Antibody side chains against the T4 anti-sigma factor

Our target was the 10 kDa anti-sigma factor of Enterobacteria phage T4.

Its sequence: MNKNIDTVREIITVASILIKFSREDIVENRANFIAFLNEIGVTHEGRKLNQNSFRKIVSELTQEDKKTLIDEFNEGFEGVYRYLEMYTNK

The starting antibody Fv, numbered sequentially along each chain: VH: QVQLVQSGAEVKKPGASVKVSCKGSGYTSTHYISHWVRQAPGQRLEWIGEILLNDGITKYNQKFKGRVTLTVDISASTAYMELSSLRSEDTAVYYCARTRRLTVIYFYIWGQGTLVTVSS VL: DVVMTQSPLSLPVTPGEPASISCRSSQSLDYAGRDFFLNWYLQKPGQSPQLLIYGVSKRASGVPDRFSGSGSGTDFTLKISRVEAEDVGVYYCMQSLKDPYTFGQGTKVEIK

The predicted pose of the binder on its target:
């Protein structure tokens, strides 16, 4: 069973790869990014992602979870931070 | 060489509207956020709002919400700021600026500024 | 809104001497143990602002290494190790963590 942080870690990993290969366009659109994640088989608790589950998974990250992810993805997380905060936290 | 080129100075009467344009390279890129910032005489810089170039999603400084409208014409590589119900206090130089979408916000390129004068 | 307070507001300098500008925010700019959200701009006479420092301490492209930024939390500093005549203008700090993004009052640097 995936914890929210584990799913977000996988999501950030995919985003980082897309950014590295100059496909920021996919990451920058929430609907396109969710569709891409589902296409490659990323799931949460055995289910495909949708707009509501994506928002919920990210919004439920604690500050400690965010710190853990930032430390793991130090160089790449600055870019993904904007995505996580702008598109998922209102 | 990237540049943002703004429309020329405007003189308006109180109660009128003004629309400032900002044309730049990168109109096909989804990586940019267009921002608007103003500077009244003797005052600090003041952020007005932002628009995501490919989505058209906007965010406004609450101070200007209801009077400002940001739009983009991707085919013309141009962002627009319209400010309505002008007052003398709106006399300022208005700047467009850009940041990249997937980074923390910092304005790495600025337009030349557009003086808007609201005469009493 | 986060209030950004710069000190001093006027800074006359002798060429070749160091200069230091303080910027204080009314709220911490820390995000999960990181300080990325403080930037510095220089507005030279008759020009639009230009990016000088981003992410607290990172120099923008083409910015000489005599400029350095530091700080954390609520206290940030821009230093010029040896002021040159071309460095005159108004320096602004800006925070980009909290909506709305806000600027300091500006510090006017001029040659005395």
């Amino acid at each position: 069973m995936n914890k929210n942080i584990d799913t977000v870690r996988e999501i950030i990993t995919v985003a980082s790869i897309l950014i590295k290969f100059s496909r920021e366009d996919i990451v920058e659109n929430r609907a396109n990014f969710i569709a891409f994640l589902n296409e490659i088989g990323v799931t949460h608790e055995g289910r495909k992602l949708n707009q509501n589950s994506f928002r919920k998974i990210v919004s439920e990250l604690t500050q400690e979870d965010k710190k853990t992810l930032i430390d793991e993805f130090n160089e790449g997380f600055e870019g993904v931070y904007r995505y996580l905060e702008m598109y998922t936290n209102k | 060489q990237v540049q943002l080129v703004q429309s020329g100075a405007e003189v308006k009467k109180p109660g009128a509207s003004v629309k400032v344009s900002c044309k730049g390279s990168g109109y096909t890129s989804t990586h940019y956020i267009s921002h608007w910032v103003r500077q009244a005489p003797g005052q600090r810089l003041e952020w007005i709002g932002e628009i995501l170039l490919n989505d058209g999603i906007t965010k406004y400084n609450q101070k200007f919400k209801g009077r400002v409208t940001l739009t983009v014409d991707i085919s013309a590589s141009t962002a627009y700021m319209e400010l309505s119900s002008l007052r003398s206090e709106d006399t300022a130089v208005y700047y467009c600026a850009r940041t990249r979408r997937l980074t923390v916000i910092y304005f790495y390129i600025w337009g030349q500024g557009t003086l808007v004068t609201v005469s009493s | 809104d986060v209030v950004m307070t710069q000190s001093p507001l006027s800074l006359p300098v002798t060429p070749g001497e160091p200069a230091s500008i303080s910027c204080r925010s009314s709220q911490s700019l820390d995000y999960a143990g990181r300080d990325f959200f403080l930037n510095w701009y220089l507005q030279k006479p008759g020009q639009s602002p230009q990016l000088l420092i981003y992410g607290v301490s990172k120099r923008a492209s083409g910015v000489p290494d005599r400029f350095s930024g530091s700080g954390s939390g609520t206290d940030f500093t821009l230093k010029i190790s040896r002021v040159e005549a071309e460095d005159v203008g108004v320096y602004y700090c800006m925070q980009s963590l909290k909506d709305p993004y806000t600027f300091g009052q500006g510090t006017k640097v001029e040659i005395k």

None of these antibodies was made or assayed, so every structure and outcome is a prediction.

The first design made the heavy-chain changes I57F, R101F, L102N and V104L. We could not say what the old residues touched, because the starting antibody had no reliable placement on the target. The design scored far above the start and became the running best. Heavy-chain F57 lay against target R30 and K90, and heavy-chain F101 against target V27, E28 and M86. Heavy-chain L104 met target F77, E78 and Y81, while heavy-chain N102 only brushed the surface. Larger hydrophobic side chains plausibly gave the loops a firmer seat, though no single change could take the credit.

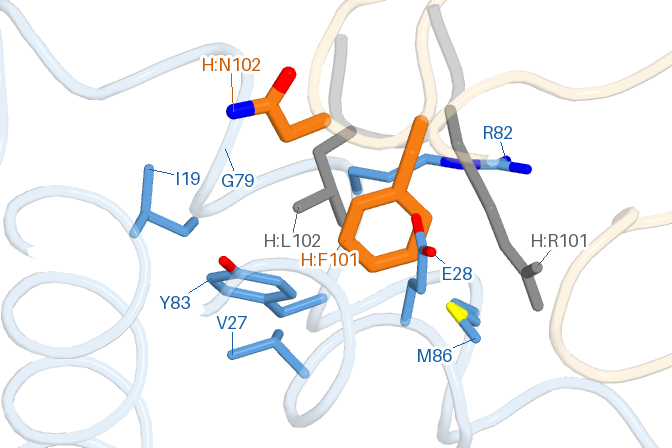
Heavy-chain L102N and R101F with target V27, E28, R82 and M86, showing old side chains in gray, new ones in orange and target residues in blue. Dashes in these pictures mark polar contacts in a single prediction; the text goes by what most predictions agree on, which may be fewer bonds.

Next came heavy-chain H31S and N54G. Both old residues packed against and hydrogen-bonded to target E28, and the histidine also reached target E24. The design scored about level with the running best and was not kept. Serine still bonded to target E28, and glycine retained a backbone hydrogen bond to target N29, which may explain why shrinking the pair cost so little.

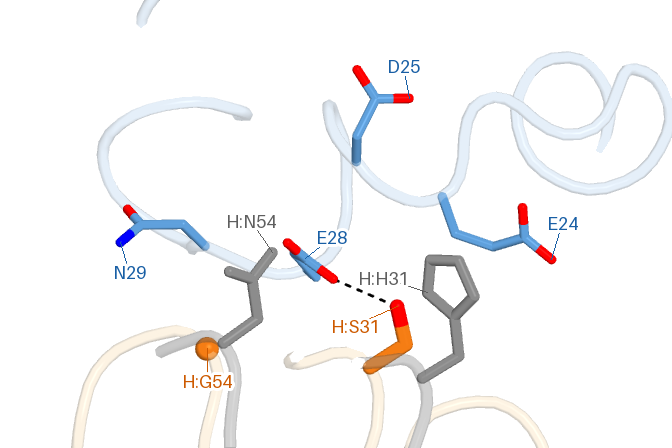
Heavy-chain H31S and N54G with target E24, D25, E28 and N29.

The third design combined heavy-chain D55W, F57Y, N102K and T103Q. The aspartate had formed a salt bridge with target R30 and a hydrogen bond to its backbone, the phenylalanine had rested on target R30 and K90, and the other two had grazed target E78 and R82. The calculation strongly disfavored it. No dependable pose remained. Trading a small, well-paired acid for bulky tryptophan was one possible cause.

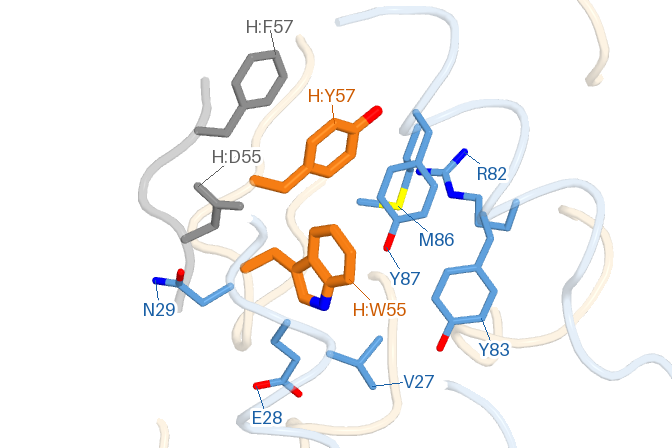
Heavy-chain D55W and F57Y with target E28, N29, M86 and Y87.

Heavy-chain H31S then returned with light-chain F36R and F37L. The histidine had contacted target E24 and E28; both phenylalanines had touched target F77, and light-chain F37 also met target Y81. This was a far poorer predicted binder than the running best, and could not be placed with confidence. Since the serine had been tolerated earlier, suspicion fell on stripping the light-chain rings away from an aromatic patch.

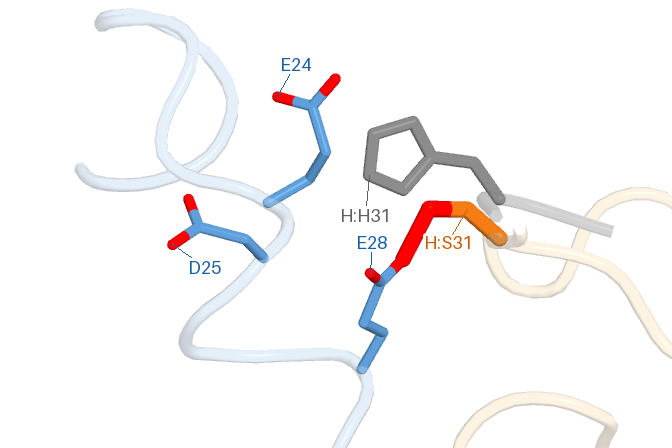
Heavy-chain H31S with target E24, D25 and E28.

Now consider heavy-chain D55I and N102E with light-chain F36S. The aspartate had paired with target R30, the asparagine had sat loosely near target E78 and R82, and the phenylalanine had covered target F77. The design scored far below the running best. Without a trustworthy pose we could only infer why: a lost salt bridge, lost aromatic packing, or a new acid near target E78.

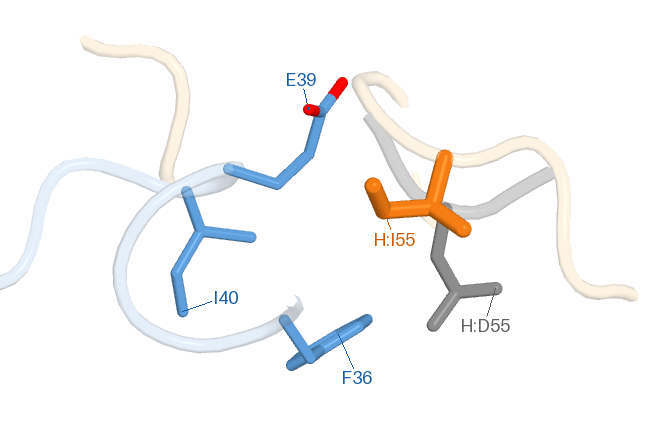
Heavy-chain D55I with target F36, E39 and I40, the old binder laid onto the new pose.

The sixth design made heavy-chain F57I and L102's return through N102L, restoring two starting residues. The phenylalanine had leaned on target R30 and K90, while the asparagine had skimmed target I19, E78, G79 and R82. It was heavily disfavored against the running best, and the placement became uncertain again. So heavy-chain F101 and L104 were not enough by themselves; at least one of the two reverted positions mattered.

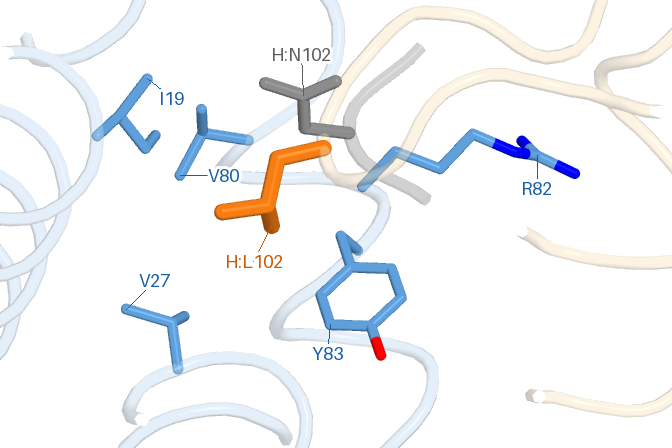
Heavy-chain N102L with target I19, V27, V80, R82 and Y83.

Then came heavy-chain I33V, N54G and T103S with light-chain F37L. The isoleucine and threonine had just reached target R82, the asparagine had bonded to target E28 and N29, and the phenylalanine had met target F77 and Y81. The calculation had no real preference, so the running best stood. The antibody shifted, leaving the new valine and leucine without steady partners. Heavy-chain D55 gave up its salt bridge to target R30 but gained a hydrogen bond to target Y87, so gains and losses may have balanced.

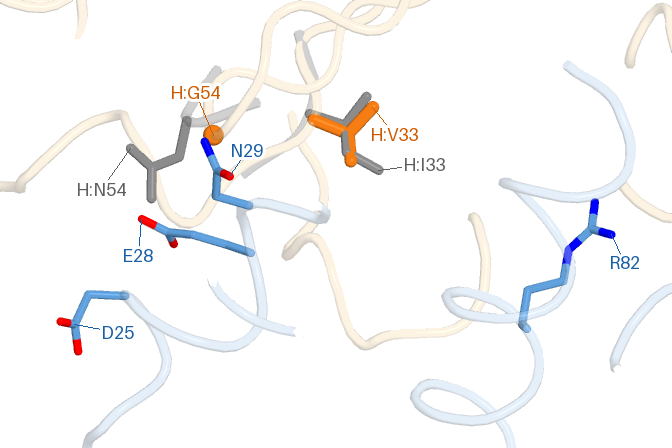
Heavy-chain N54G and I33V with target D25, E28, N29 and R82.

The eighth design joined heavy-chain T99S to light-chain F37L and D99I. Of the old residues, only the phenylalanine had steady contacts, with target F77 and Y81. This was a better predicted binder, and all three changes entered the running best. The leucine kept hold of target Y81, the isoleucine brushed target N89, and the serine made no lasting contact. Nearby, light-chain F36 gained target Y81, light-chain R34 reached target I70, and light-chain K58 formed a salt bridge with target E78, although heavy-chain L104 lost target F77. The benefit may have come from a better-seated light chain.

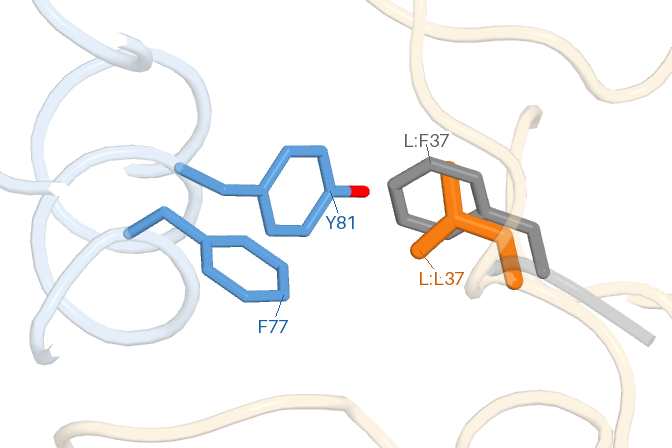
Light-chain F37L with target F77 and Y81.

What about exchanging isomers, with heavy-chain L104I and light-chain I99L? The leucine had packed against target E78 and Y81, and the isoleucine had lightly touched target N89. The result was probably a poorer predicted binder than the running best, and it was dropped. Heavy-chain I104 had no steady contact, and light-chain L99 merely grazed target K90. Isoleucine branches closer to the backbone, which may have suited the surface around target Y81 less well.

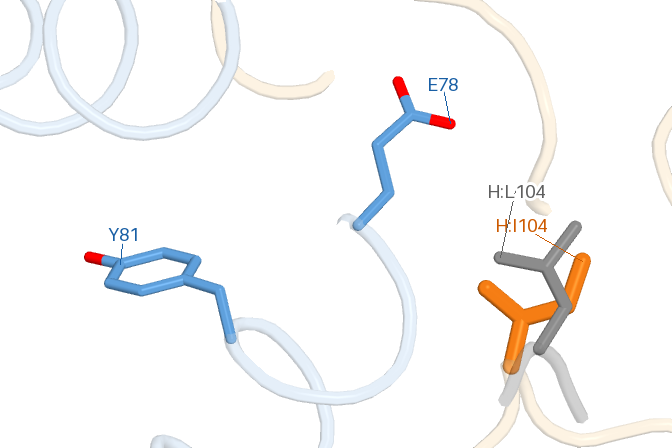
Heavy-chain L104I with target E78 and Y81.

The tenth design made heavy-chain H31S and T103S. At this stage the histidine lay on target E24 and E28 without a hydrogen bond, and the threonine scarcely met target R82. The calculation favored the pair, making this the running best. Heavy-chain S31 hydrogen-bonded to target E28, and heavy-chain S103 made a backbone hydrogen bond with target R82. Light-chain I99 also settled against target N89. Small polar residues may have let these bonds form more easily, though their separate effects were unresolved.

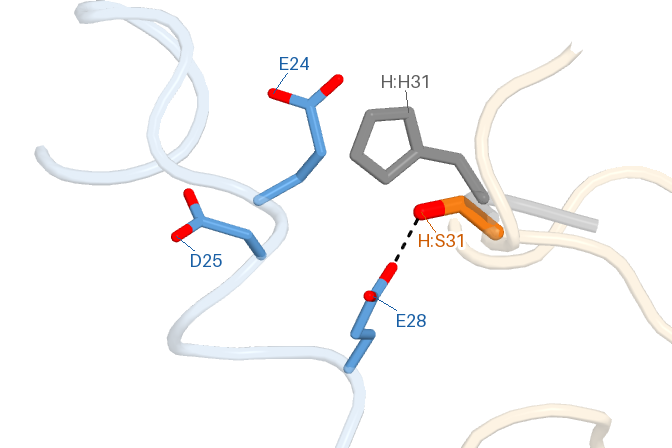
Heavy-chain H31S beside target E24, D25 and E28.

Heavy-chain D55S and S103D followed. The aspartate had held target R30 and Y87 through packing and hydrogen bonds, plus the salt bridge to the arginine, and the serine had bonded to target R82. The design scored far below the running best, with no credible pose. Loss of the aspartate was again a suspect, now with a small replacement, but the new acid could also have contributed.

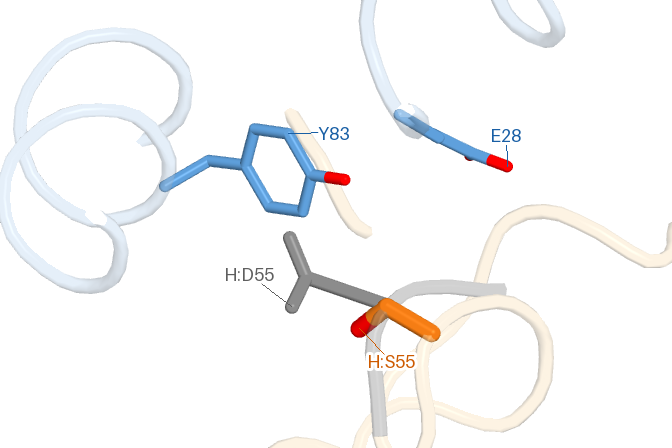
Heavy-chain D55S with target E28 and Y83, the old binder laid onto the new pose.

Another design paired heavy-chain K59N with light-chain A32Y. The lysine had hydrogen-bonded to the backbone of target E85, M86 and T88, while sitting near the like charge of target R82. The alanine had fitted against target K67 and I70. The calculation strongly preferred the running best. In a shifted pose, tyrosine added contacts with target Q63 and K66, but of those backbone bonds asparagine kept only that to target M86. Heavy-chain F101 lost target M86, and heavy-chain L104 lost target Y81. The local gains apparently came at the expense of the wider fit.

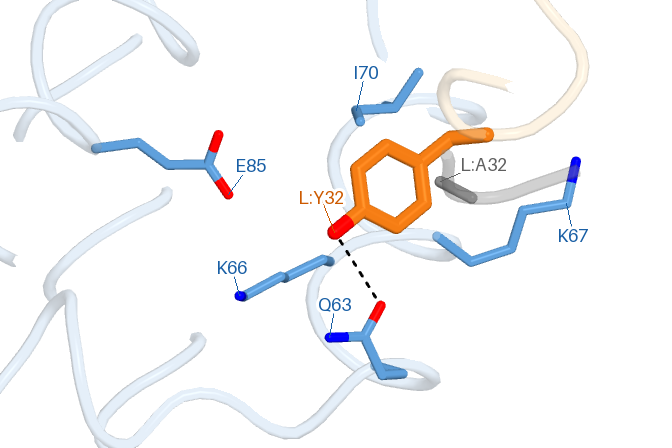
Light-chain A32Y with target Q63, K66, K67 and I70.

Next were heavy-chain D55E, F57E and K59M with light-chain I99E. The old heavy-chain residues had engaged target R30, Y87 and the backbone around M86, and the isoleucine had packed against target N89 and K90. It was a much poorer predicted binder than the running best. The pose moved, and the salt bridge to target R30 passed to heavy-chain E57. Methionine could not supply lysine's hydrogen bonds, and light-chain E99 found no steady partner. Added negative charge seemingly could not make up for lost packing and bonding.

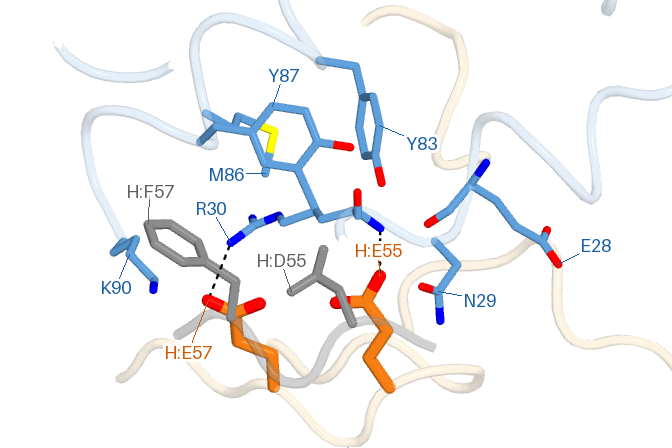
Heavy-chain D55E and F57E with target N29, R30, Y87 and K90.

The fourteenth design carried heavy-chain N54G and L104I with light-chain S96Q. The asparagine had bonded to target E28 and N29, the leucine had rested on target E78 and Y81, and the serine had made a backbone hydrogen bond with target Y81. It scored below the running best. As the antibody shifted, glycine kept only the bond to target N29, isoleucine touched only target E78, and glutamine bonded to target R82 instead. Because the glycine had been tolerated before, lost contact with target Y81 seemed the likelier cause.

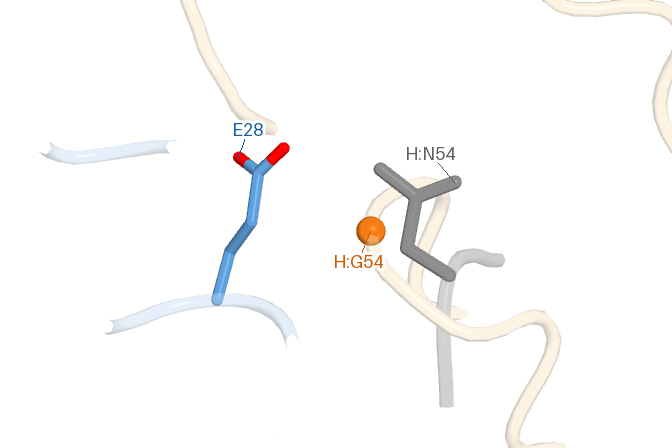
Heavy-chain N54G with target E28.

The best design overall was therefore the tenth, a far better predicted binder than the start, with a moderately confident interface. It carried heavy-chain H31S, I57F, T99S, R101F, L102N, T103S and V104L, and light-chain F37L and D99I.

Its sequence: VH: QVQLVQSGAEVKKPGASVKVSCKGSGYTSTSYISHWVRQAPGQRLEWIGEILLNDGFTKYNQKFKGRVTLTVDISASTAYMELSSLRSEDTAVYYCARSRFNSLIYFYIWGQGTLVTVSS VL: DVVMTQSPLSLPVTPGEPASISCRSSQSLDYAGRDFLLNWYLQKPGQSPQLLIYGVSKRASGVPDRFSGSGSGTDFTLKISRVEAEDVGVYYCMQSLKIPYTFGQGTKVEIK

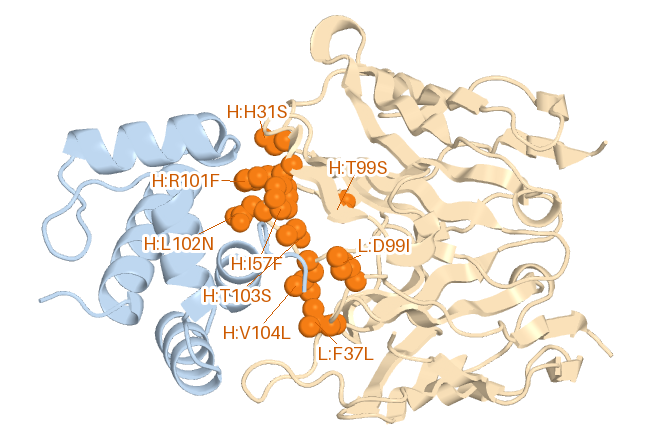
The final complex, with the target pale blue, the binder pale orange and side chains that differ from the start as orange spheres.

So what did this target want, bearing in mind that changes always came in groups? The predictions favored hydrophobic packing: heavy-chain F101 on target V27 and M86, heavy-chain F57 on target Y87, heavy-chain L104 and light-chain F36 and L37 around target Y81, and light-chain I99 on target N89 and K90. Around these they favored well-placed polar groups: heavy-chain D55 at target R30, heavy-chain K59 at the backbone near target M86, and the small heavy-chain S31 and S103 at target E28 and R82. Light-chain R34 and K58 supplied positive charge for target D71 and E78.

The predictions disfavored every design that replaced heavy-chain D55, F57, K59 or N102 or light-chain F36, or put isoleucine at heavy-chain position 104, although the faint contacts of that asparagine offered no explanation. They also argued against buying new contacts with extra bulk when the packing on target Y81 and M86 was lost in the exchange.